# Substitutions in a minibinder for a Clostridium TFIIB-type domain-containing protein

The target is a TFIIB-type domain-containing protein from Clostridium sp. OF09-36, or possibly one domain of it: MQVKIWRMKKMNEEMKTGMLLSYQSVKEQVDTIKAELKRKGIEKDKGLSVLEAFIDDNIKWLNREQEAVEMNEISRVARYLKSCKEAGIDCTVTIDKKKTHLILDALIKQIPMKVEEIHVDEYRCPACGAENTCGDISLIGDSYCPECGQAIYQQN

The starting binder has 89 residues: NEEEELDEELADSPRERIKAFYDAFKEFISSYDADGLEEAVEQVTDAYDAFIEALDDPDPSEEAVLEALKEFHEAIKSALSKFHELLSQ

Structure prediction before any mutation:
């Protein structure tokens, strides 16, 4: 008989979300301490770095299954559409209604949205709210948000 | 390769992961010899012990384990917040 172990791999989504929020909250506190240590002349603390690495590893571990599922569905649809195109036939794609958002979200990101001007020469992604210098956007009609991948433009 | 699979399952276990995290927390705090953290560290230790007790309950409950785990993370956060306050003085 195998040794009985508590199986985190089969946690339901509510439990995964709760643990992720807990680790993210602790990580925010670690970031605050890192900033304070830096102000006191301590650029790198070995003990805190080990603690942060454990936090990051657990966040990555909790996320790994979901990311694989999302990429698999997008890949399946893309391969099917490519096959239909190469065969020169009409396509009918069946998508589980619980997974439709994965495909829809990927497609919507290719529809350009106008950046939000929050101040002179300061812009914000209309999809995720990321604020960055958009210097390259001013020369290119189409571009992508580096944080979320949304297609964006600056000019009408 | 049952032995390899069993080792991977043990490495992925919440028990081993939380123990490693608790040990890293203690190592970090102890390196600073900071007065005023004794109560906060005791609360973390109590929460860790409660988590282990929930895991070792003869009639285990997934909900009880997850609640104890949440309490442990809150204790860690509170202790780190106190540590930050002492650094800022």
């Amino acid at each position: 008989m195998q040794v009985k172990i508590w199986r985190m791999k089969k946690m339901n989504e509510e439990m995964k979300t709760g643990m992720l929020l807990s680790y993210q909250s602790v990580k925010e506190q670690v970031d605050t301490i890192k900033a304070e240590l830096k102000r006191k002349g301590i650029e790198k603390d070995k003990g805190l770095s080990v603690l942060e690495a454990f936090i990051d590893d657990n966040i990555k571990w909790l996320n790994r299954e979901q990311e694989a599922v999302e990429m698999n569905e997008i890949s399946r649809v893309a391969r099917y559409l490519k096959s239909c195109k190469e065969a020169g036939i009409d396509c009918t794609v069946t998508i589980d209604k619980k997974k439709t958002h994965l495909i829809l979200d990927a497609l919507i990101k290719q529809i350009p949205m106008k950046v939000e001007e929050i101040h002179v020469d300061e812009y914000r992604c209309p999809a995720c709210g990321a604020e960055n210098t958009c210097g390259d956007i001013s020369l290119i009609g189409d571009s992508y948000c580096p944080e979320c991948g949304q297609a964006i433009y600056q000019q009408n | 390769n049952e032995e390899e699979e069993l080792d991977e399952e043990l490495a992925d276990s919440p028990r081993e992961r939380i123990k490693a995290f608790y040990d890293a927390f203690k190592e970090f705090i102890s390196s600073y010899d900071a007065d005023g953290l004794e109560e906060a560290v005791e609360q973390v230790t109590d929460a860790y012990d409660a988590f282990i007790e929930a895991l070792d309950d003869p009639d285990p409950s997934e909900e009880a384990v997850l609640e104890a785990l949440k309490e442990f993370h809150e204790a860690i956060k509170s202790a780190l917040s106190k540590f930050h306050e002492l650094l800022s003085q």

The site is mostly helical. Binder helix 1 lies against target Leu51, Phe54, Asp57 and Trp61, while helix 3 follows the target from Met15 to Lys40. All structures and binding effects here are computed rather than measured, so they could be mistaken.

Each trial alters the working design, the best binder so far. Substitutions carry forward only when predicted binding improves.

## Ser88 to Tyr

Is the Ser88 to Tyr variant predicted to bind better, worse or the same as the starting design? Worse. At the end of helix 3, serine only grazes target Glu36. Tyrosine rests against it, but neighbouring binder Leu87 loses its packing against target Lys40. The ring may be an awkward fit here.

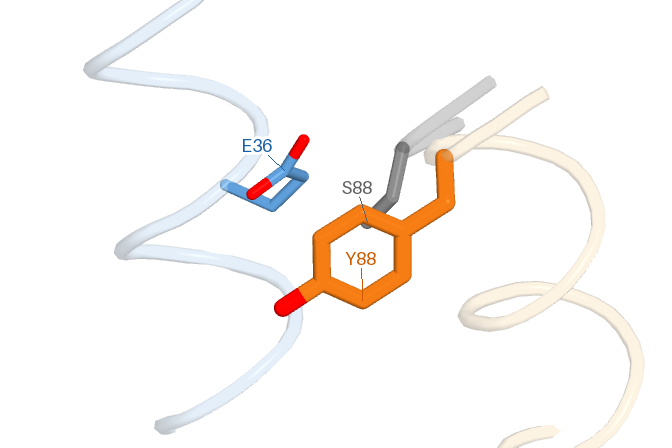
Ser88 to Tyr beside target Glu36, with the old side chain gray, the new one orange and the target blue. Each close-up shows one of several predicted models, with close polar atoms joined by dashes; the text goes by what most predictions agree on, which may be fewer bonds.

## Ile76 to Gln and Leu80 to Glu

Do Ile76 to Gln and Leu80 to Glu make a stronger binder? No, it is predicted to be weaker. On helix 3, Ile76 covers target Val26, and Leu80 meets target Gln29 and Ile33. Glutamine finds no lasting partner, glutamate only skims the surface, and the binder shifts. Polar groups probably suit this greasy stretch poorly, though the two effects cannot be separated.

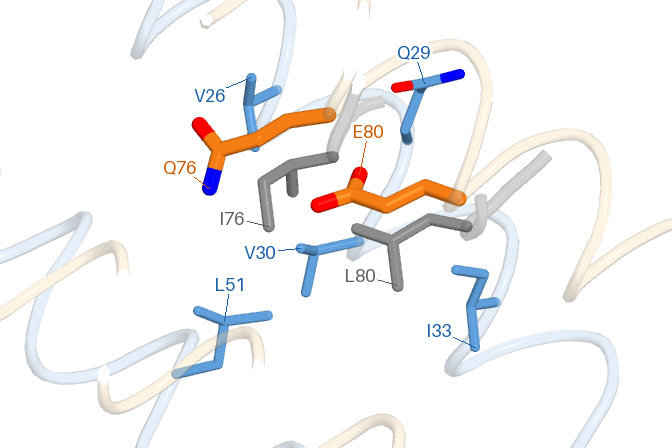
Ile76 to Gln and Leu80 to Glu near target Val26, Gln29 and Ile33.

## Phe25 to Trp and Leu87 to Met

Do Phe25 to Trp and Leu87 to Met tend to improve or spoil binding? In the prediction, they spoil it. Either ring at position 25, in helix 1, hardly reaches target Leu51. Methionine keeps leucine's contacts with target Glu36 and Leu37 and the backbone hydrogen bond to target Lys40, but stops packing against that lysine. These small changes do not reveal which substitution is responsible.

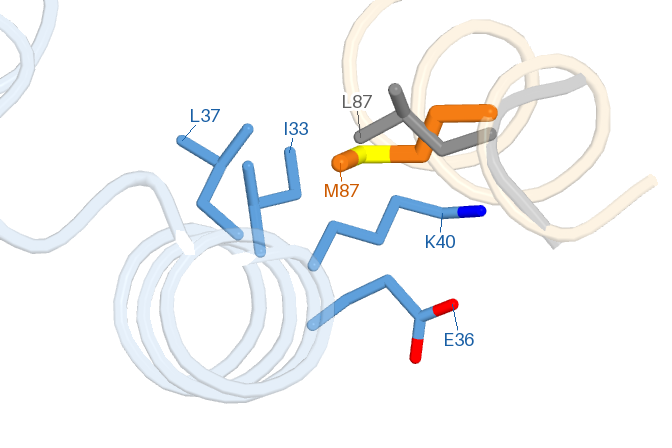
Leu87 to Met among target Ile33, Glu36, Leu37 and Lys40.

## Ser81 to Leu

How does Ser81 to Leu fare compared with the working design? About equally, as modelled. Leucine on helix 3 settles against target Gln29, which serine only brushes. The binder shifts, and its His73 gains a hydrogen bond to target Tyr23. Added contacts evidently need not improve a prediction.

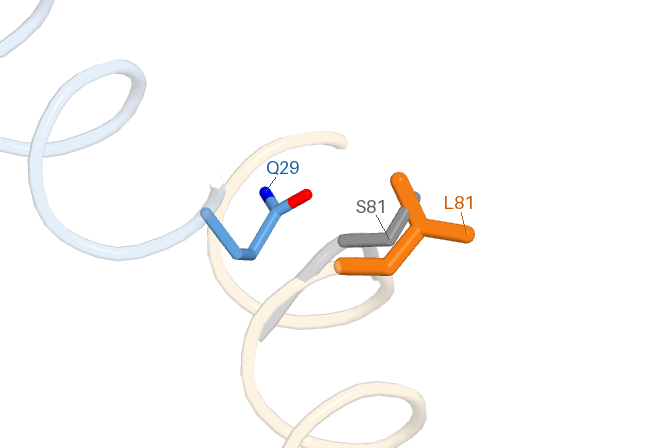
Ser81 to Leu beside target Gln29.

## Pro14 to Ile

Is Pro14 to Ile better, worse or the same for predicted binding? Better. Proline in helix 1 touches target Met8, whereas isoleucine reaches target Met19. Elsewhere, binder Leu66 and Lys77 gain contacts, while binder Phe21 and His84 lose some.

A larger hydrophobic side chain plausibly suits this methionine-rich patch, and removing proline may also steady the helix. Ile14 joins the working design.

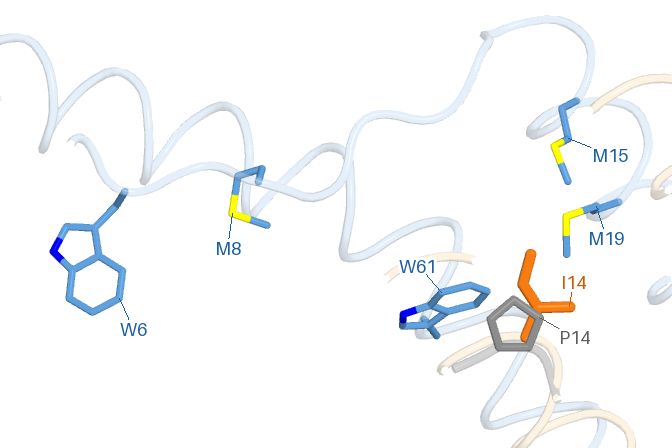
Pro14 to Ile near target Met8, Met15, Met19 and Trp61.

## Arg17 to Lys

Is the Arg17 to Lys variant a stronger binder? No, its computed binding is weaker. From helix 1, arginine forms a salt bridge with target Asp57 and a hydrogen bond to target Asn58. Lysine still lies against target Asn58 and Trp61 but makes neither bond. Positive charge alone seems insufficient without arginine's reach and its broad hydrogen-bonding tip.

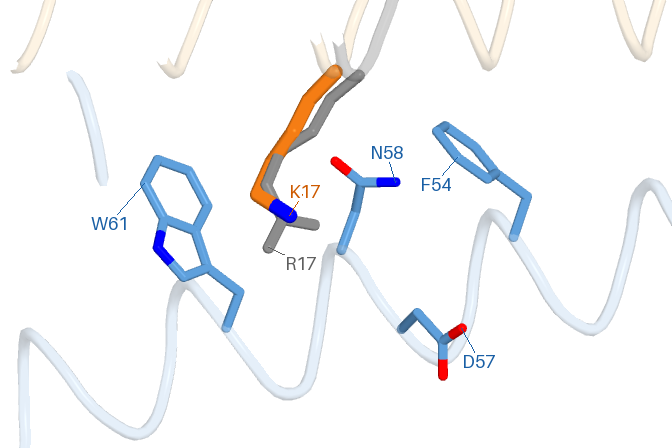
Arg17 to Lys with target Phe54, Asp57, Asn58 and Trp61.

## Ser13 to Glu and Leu66 to Gln

Do Ser13 to Glu and Leu66 to Gln improve or spoil binding? They are predicted to improve it. In helix 1, glutamate leans on target Trp61, which serine scarcely reaches. In helix 3, position 66 trades target Gly18 and Met19 for Met15. Among other rearrangements, binder Leu10 meets target Met8, and target Tyr23 gains packing from binder Phe21 and a hydrogen bond from binder His73.

Long polar side chains can pack through their carbon stems while their tips stay in water, which may help here. Neither substitution can take the credit alone, and both join the working design.

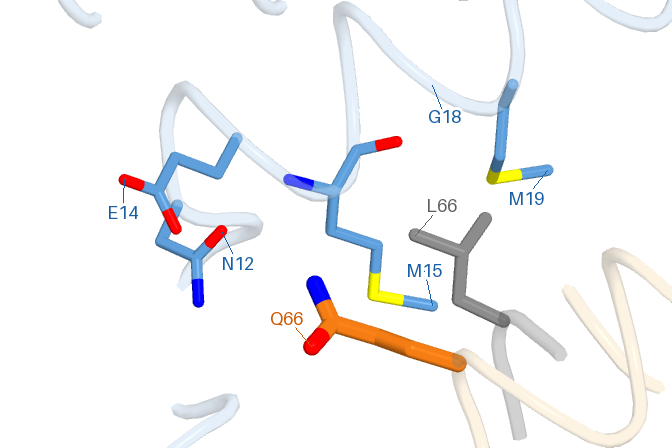
Leu66 to Gln near target Met15, Gly18 and Met19.

## Glu62 to Arg and Leu87 to Lys

How does the binder fare with Glu62 to Arg and Leu87 to Lys? About equally in the prediction. At the start of helix 3, Glu62 touches target Arg7 and hydrogen-bonds to target Asn12, while arginine simply rests on that asparagine. Lys87 gives up leucine's packing but keeps the backbone hydrogen bond to target Lys40. The contacts do not explain why these losses are tolerated.

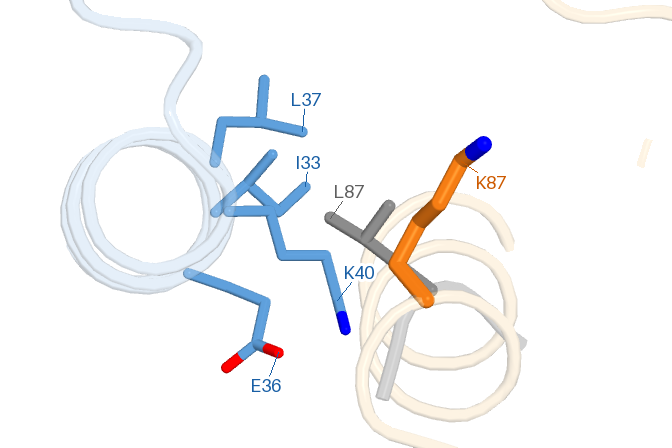
Leu87 to Lys among target Ile33, Glu36, Leu37 and Lys40.

## Glu62 to Gln and His73 to Phe

Is modelled binding better, worse or the same with Glu62 to Gln and His73 to Phe? About the same. Gln62 leaves target Arg7 and Asn12 for Met11 and Met15, hydrogen-bonding to the Met11 backbone. Midway along helix 3, phenylalanine preserves histidine's packing against target Ser22 and Tyr23 but lacks its hydrogen bond. A ring may be enough there.

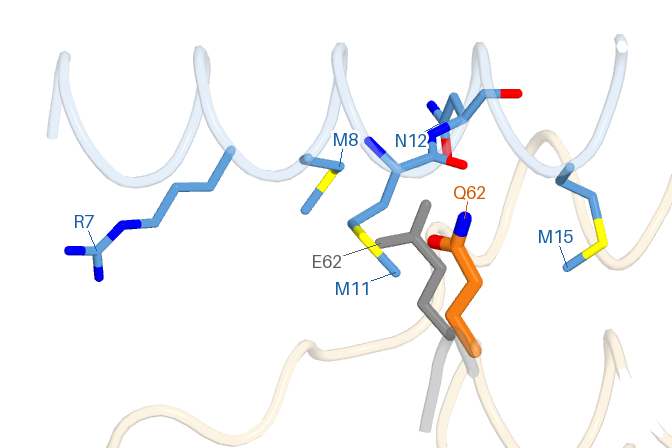
Glu62 to Gln near target Arg7, Met11, Asn12 and Met15.

## Leu6 to Ala and Glu62 to Gln

Do Leu6 to Ala and Glu62 to Gln give a stronger binder? No, it is expected to bind about as well. Position 6 in helix 1 has no persistent target contact with either side chain. This time Gln62 keeps the hydrogen bond to target Asn12, though it leaves target Arg7, suggesting that glutamate's charge is dispensable.

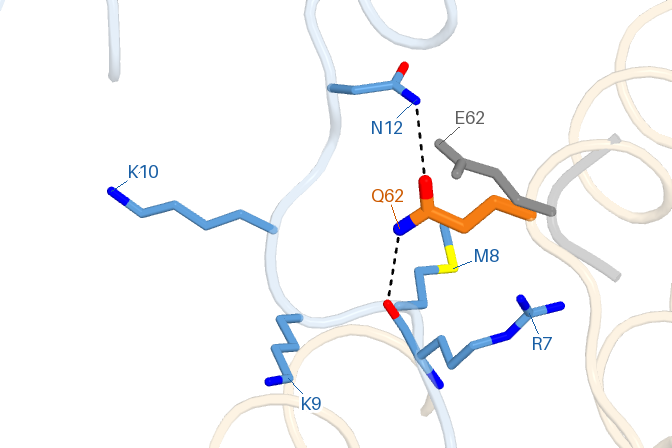
Glu62 to Gln near target Arg7, Met8 and Asn12.

## Gln66 to Lys

Does Gln66 to Lys tend to improve or spoil predicted binding? It seems to do neither. Lysine stays against target Met15 and adds a salt bridge to target Glu14, while binder Leu10 loses target Met8. The new charge pair may offer little over the interactions both partners could make with water.

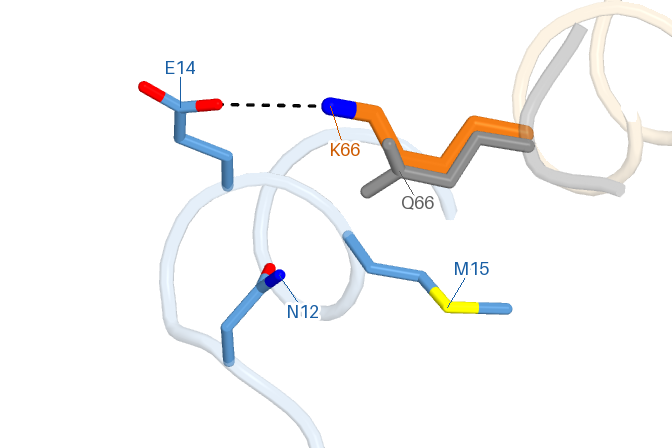
Gln66 to Lys with target Asn12, Glu14 and Met15.

## Glu3 to Phe

How does Glu3 to Phe compare with the working design? It is predicted to fare about equally. Neither side chain holds a target contact from this early part of helix 1, so the ring presumably has nothing to grip.

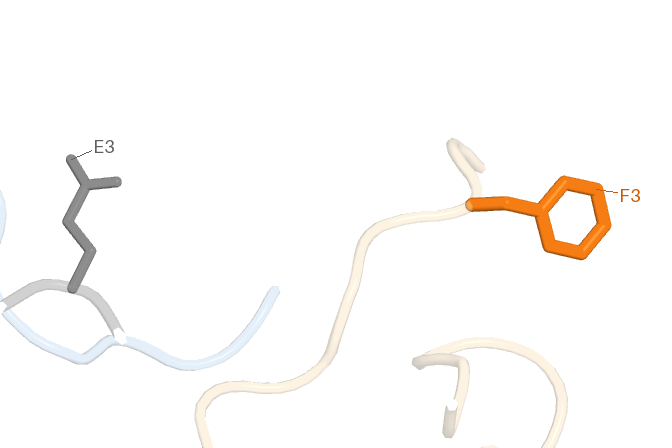
Glu3 to Phe, with the old binder laid onto the new pose and no target residue near enough to draw.

## Glu13 to Leu and Gln66 to Trp

Is computed binding better, worse or the same with Glu13 to Leu and Gln66 to Trp? Far worse. Leucine retains glutamate's contact with target Trp61, and tryptophan spreads beyond target Met15 to Met11 and Met19. These contacts do not account for the large drop. The bulky ring may fit poorly, but the change at position 13 could also contribute.

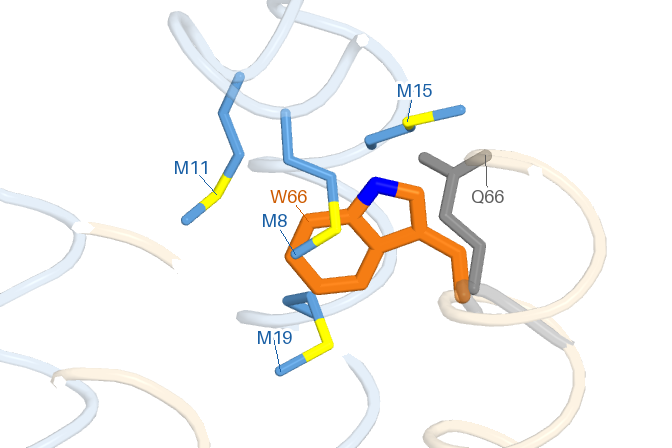
Gln66 to Trp near target Met11, Met15 and Met19, with the old binder laid onto the new pose.

## Leu80 to Thr

Is the Leu80 to Thr variant a stronger binder? No, it is predicted to be much weaker. Leucine spans target Gln29, Ile33 and Leu51, whereas threonine reaches only Ile33. Binder His73 also loses its hydrogen bond, and binder Lys77 its packing against target Ser25. Together with the earlier trial involving glutamate, this suggests that position 80 needs both length and hydrophobic character.

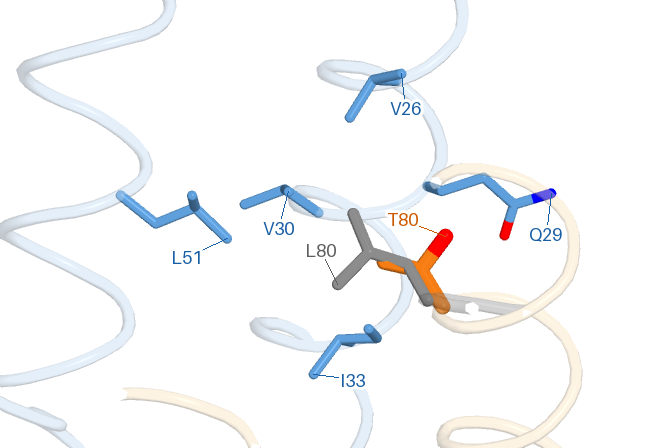
Leu80 to Thr among target Val26, Gln29, Val30, Ile33 and Leu51.

## Ala24 to Lys and Glu62 to Trp

Do Ala24 to Lys and Glu62 to Trp improve or spoil binding? Neither, in the prediction. Alanine in helix 1 sits against target Leu51 and Phe54, while lysine meets target Val50 instead. Trp62 exchanges target Arg7 and Asn12 for Met11 and Met15. Binder Asp7 picks up a hydrogen bond to target Asn12 as binder His73 loses its own to target Tyr23, so gains and losses may cancel.

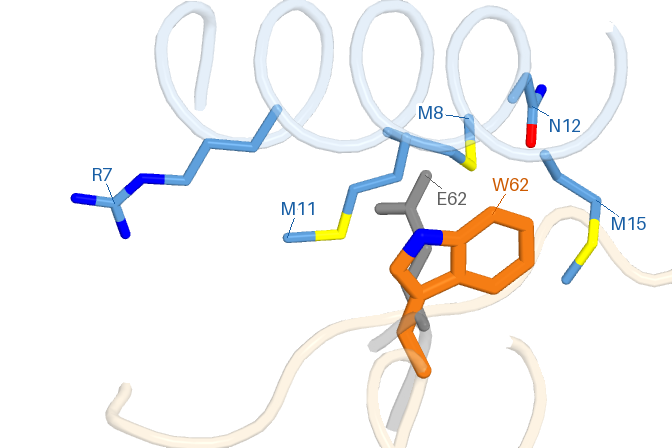
Glu62 to Trp near target Arg7, Met11, Asn12 and Met15.

## Glu13 to Ser and Phe21 to Leu

How does the binder fare with Glu13 to Ser and Phe21 to Leu? About equally, as computed. Serine largely lets go of target Trp61. Leu21, also in helix 1, keeps target Tyr23 but loses target Leu51 and Ile55. This hints that Glu13 is not essential to the earlier gain, although the second substitution could mask its effect.

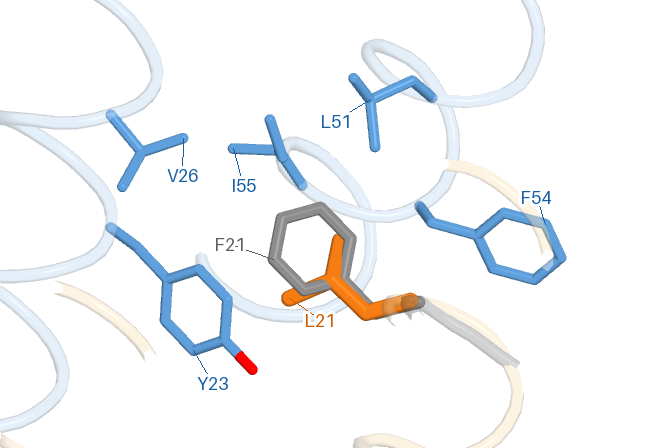
Phe21 to Leu near target Tyr23, Leu51 and Ile55.

## Arg17 to Leu

Is Arg17 to Leu better, worse or the same for predicted binding? Far worse. Leucine still lies against target Asn58 and Trp61, but cannot form the salt bridge to target Asp57 or the hydrogen bond to Asn58. Binder Leu80 also slips off target Leu51. Lysine loses the same bonds, which strengthens the inference that they underlie arginine's value.

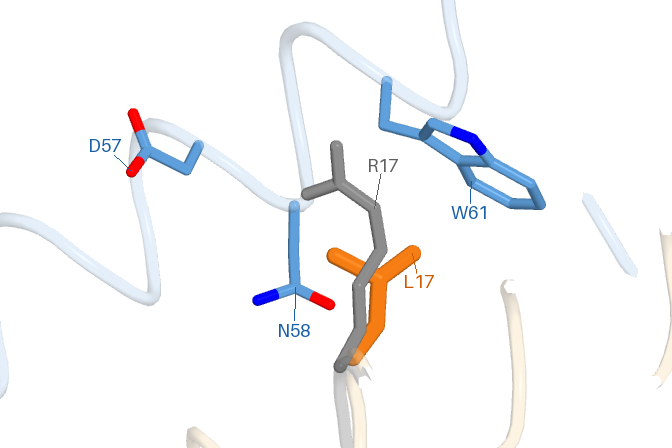
Arg17 to Leu with target Asp57, Asn58 and Trp61.

## Phe28 to Thr and Val65 to Gln

Do Phe28 to Thr and Val65 to Gln make a stronger binder? No, modelled binding is weaker. Thr28 in helix 1 keeps contact with target Gly47 and Leu48 and adds a hydrogen bond to the glycine backbone. Gln65 in helix 3 loses valine's faint contact with target Met15. Binder Leu10, His73 and Leu80 also lose interactions. The new bond may not replace a broad ring, but either substitution could be responsible.

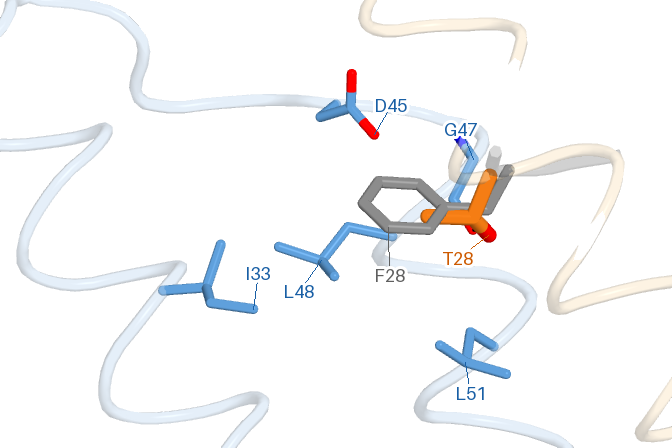
Phe28 to Thr near target Asp45, Gly47, Leu48 and Leu51.

## What this target wants from a binder

The best design carries Pro14 to Ile, Ser13 to Glu and Leu66 to Gln. It is predicted to bind far better than the start, with a confidently modelled interface.

Its sequence is: NEEEELDEELADEIRERIKAFYDAFKEFISSYDADGLEEAVEQVTDAYDAFIEALDDPDPSEEAVQEALKEFHEAIKSALSKFHELLSQ

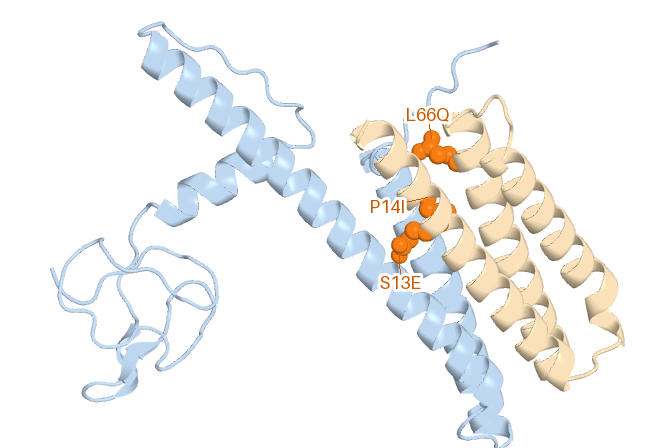
The final complex, with the target pale blue, the binder pale orange and the side chains that differ from the start as orange spheres.

The predictions most clearly favor arginine at binder position 17, bonding to target Asp57 and Asn58, and leucine at 80, spanning target Gln29, Ile33 and Leu51. They prefer isoleucine to proline at 14, which ends up against target Met11. Paired trials give more tentative support to hydrophobic Ile76 and Phe28, and to Glu13 together with Gln66, where lysine serves about as well.

Binder positions 3, 6, 62 and 81 appear tolerant, but the substitutions tried there bring no predicted gain. The predictions argue against replacing Arg17, putting a short or polar side chain at 80, adding tyrosine at 88, or combining Leu13 with Trp66. Overall, they favor well-fitted hydrophobic packing alongside the arginine's polar bonds, and extra bulk or an extra salt bridge does not reliably add to that.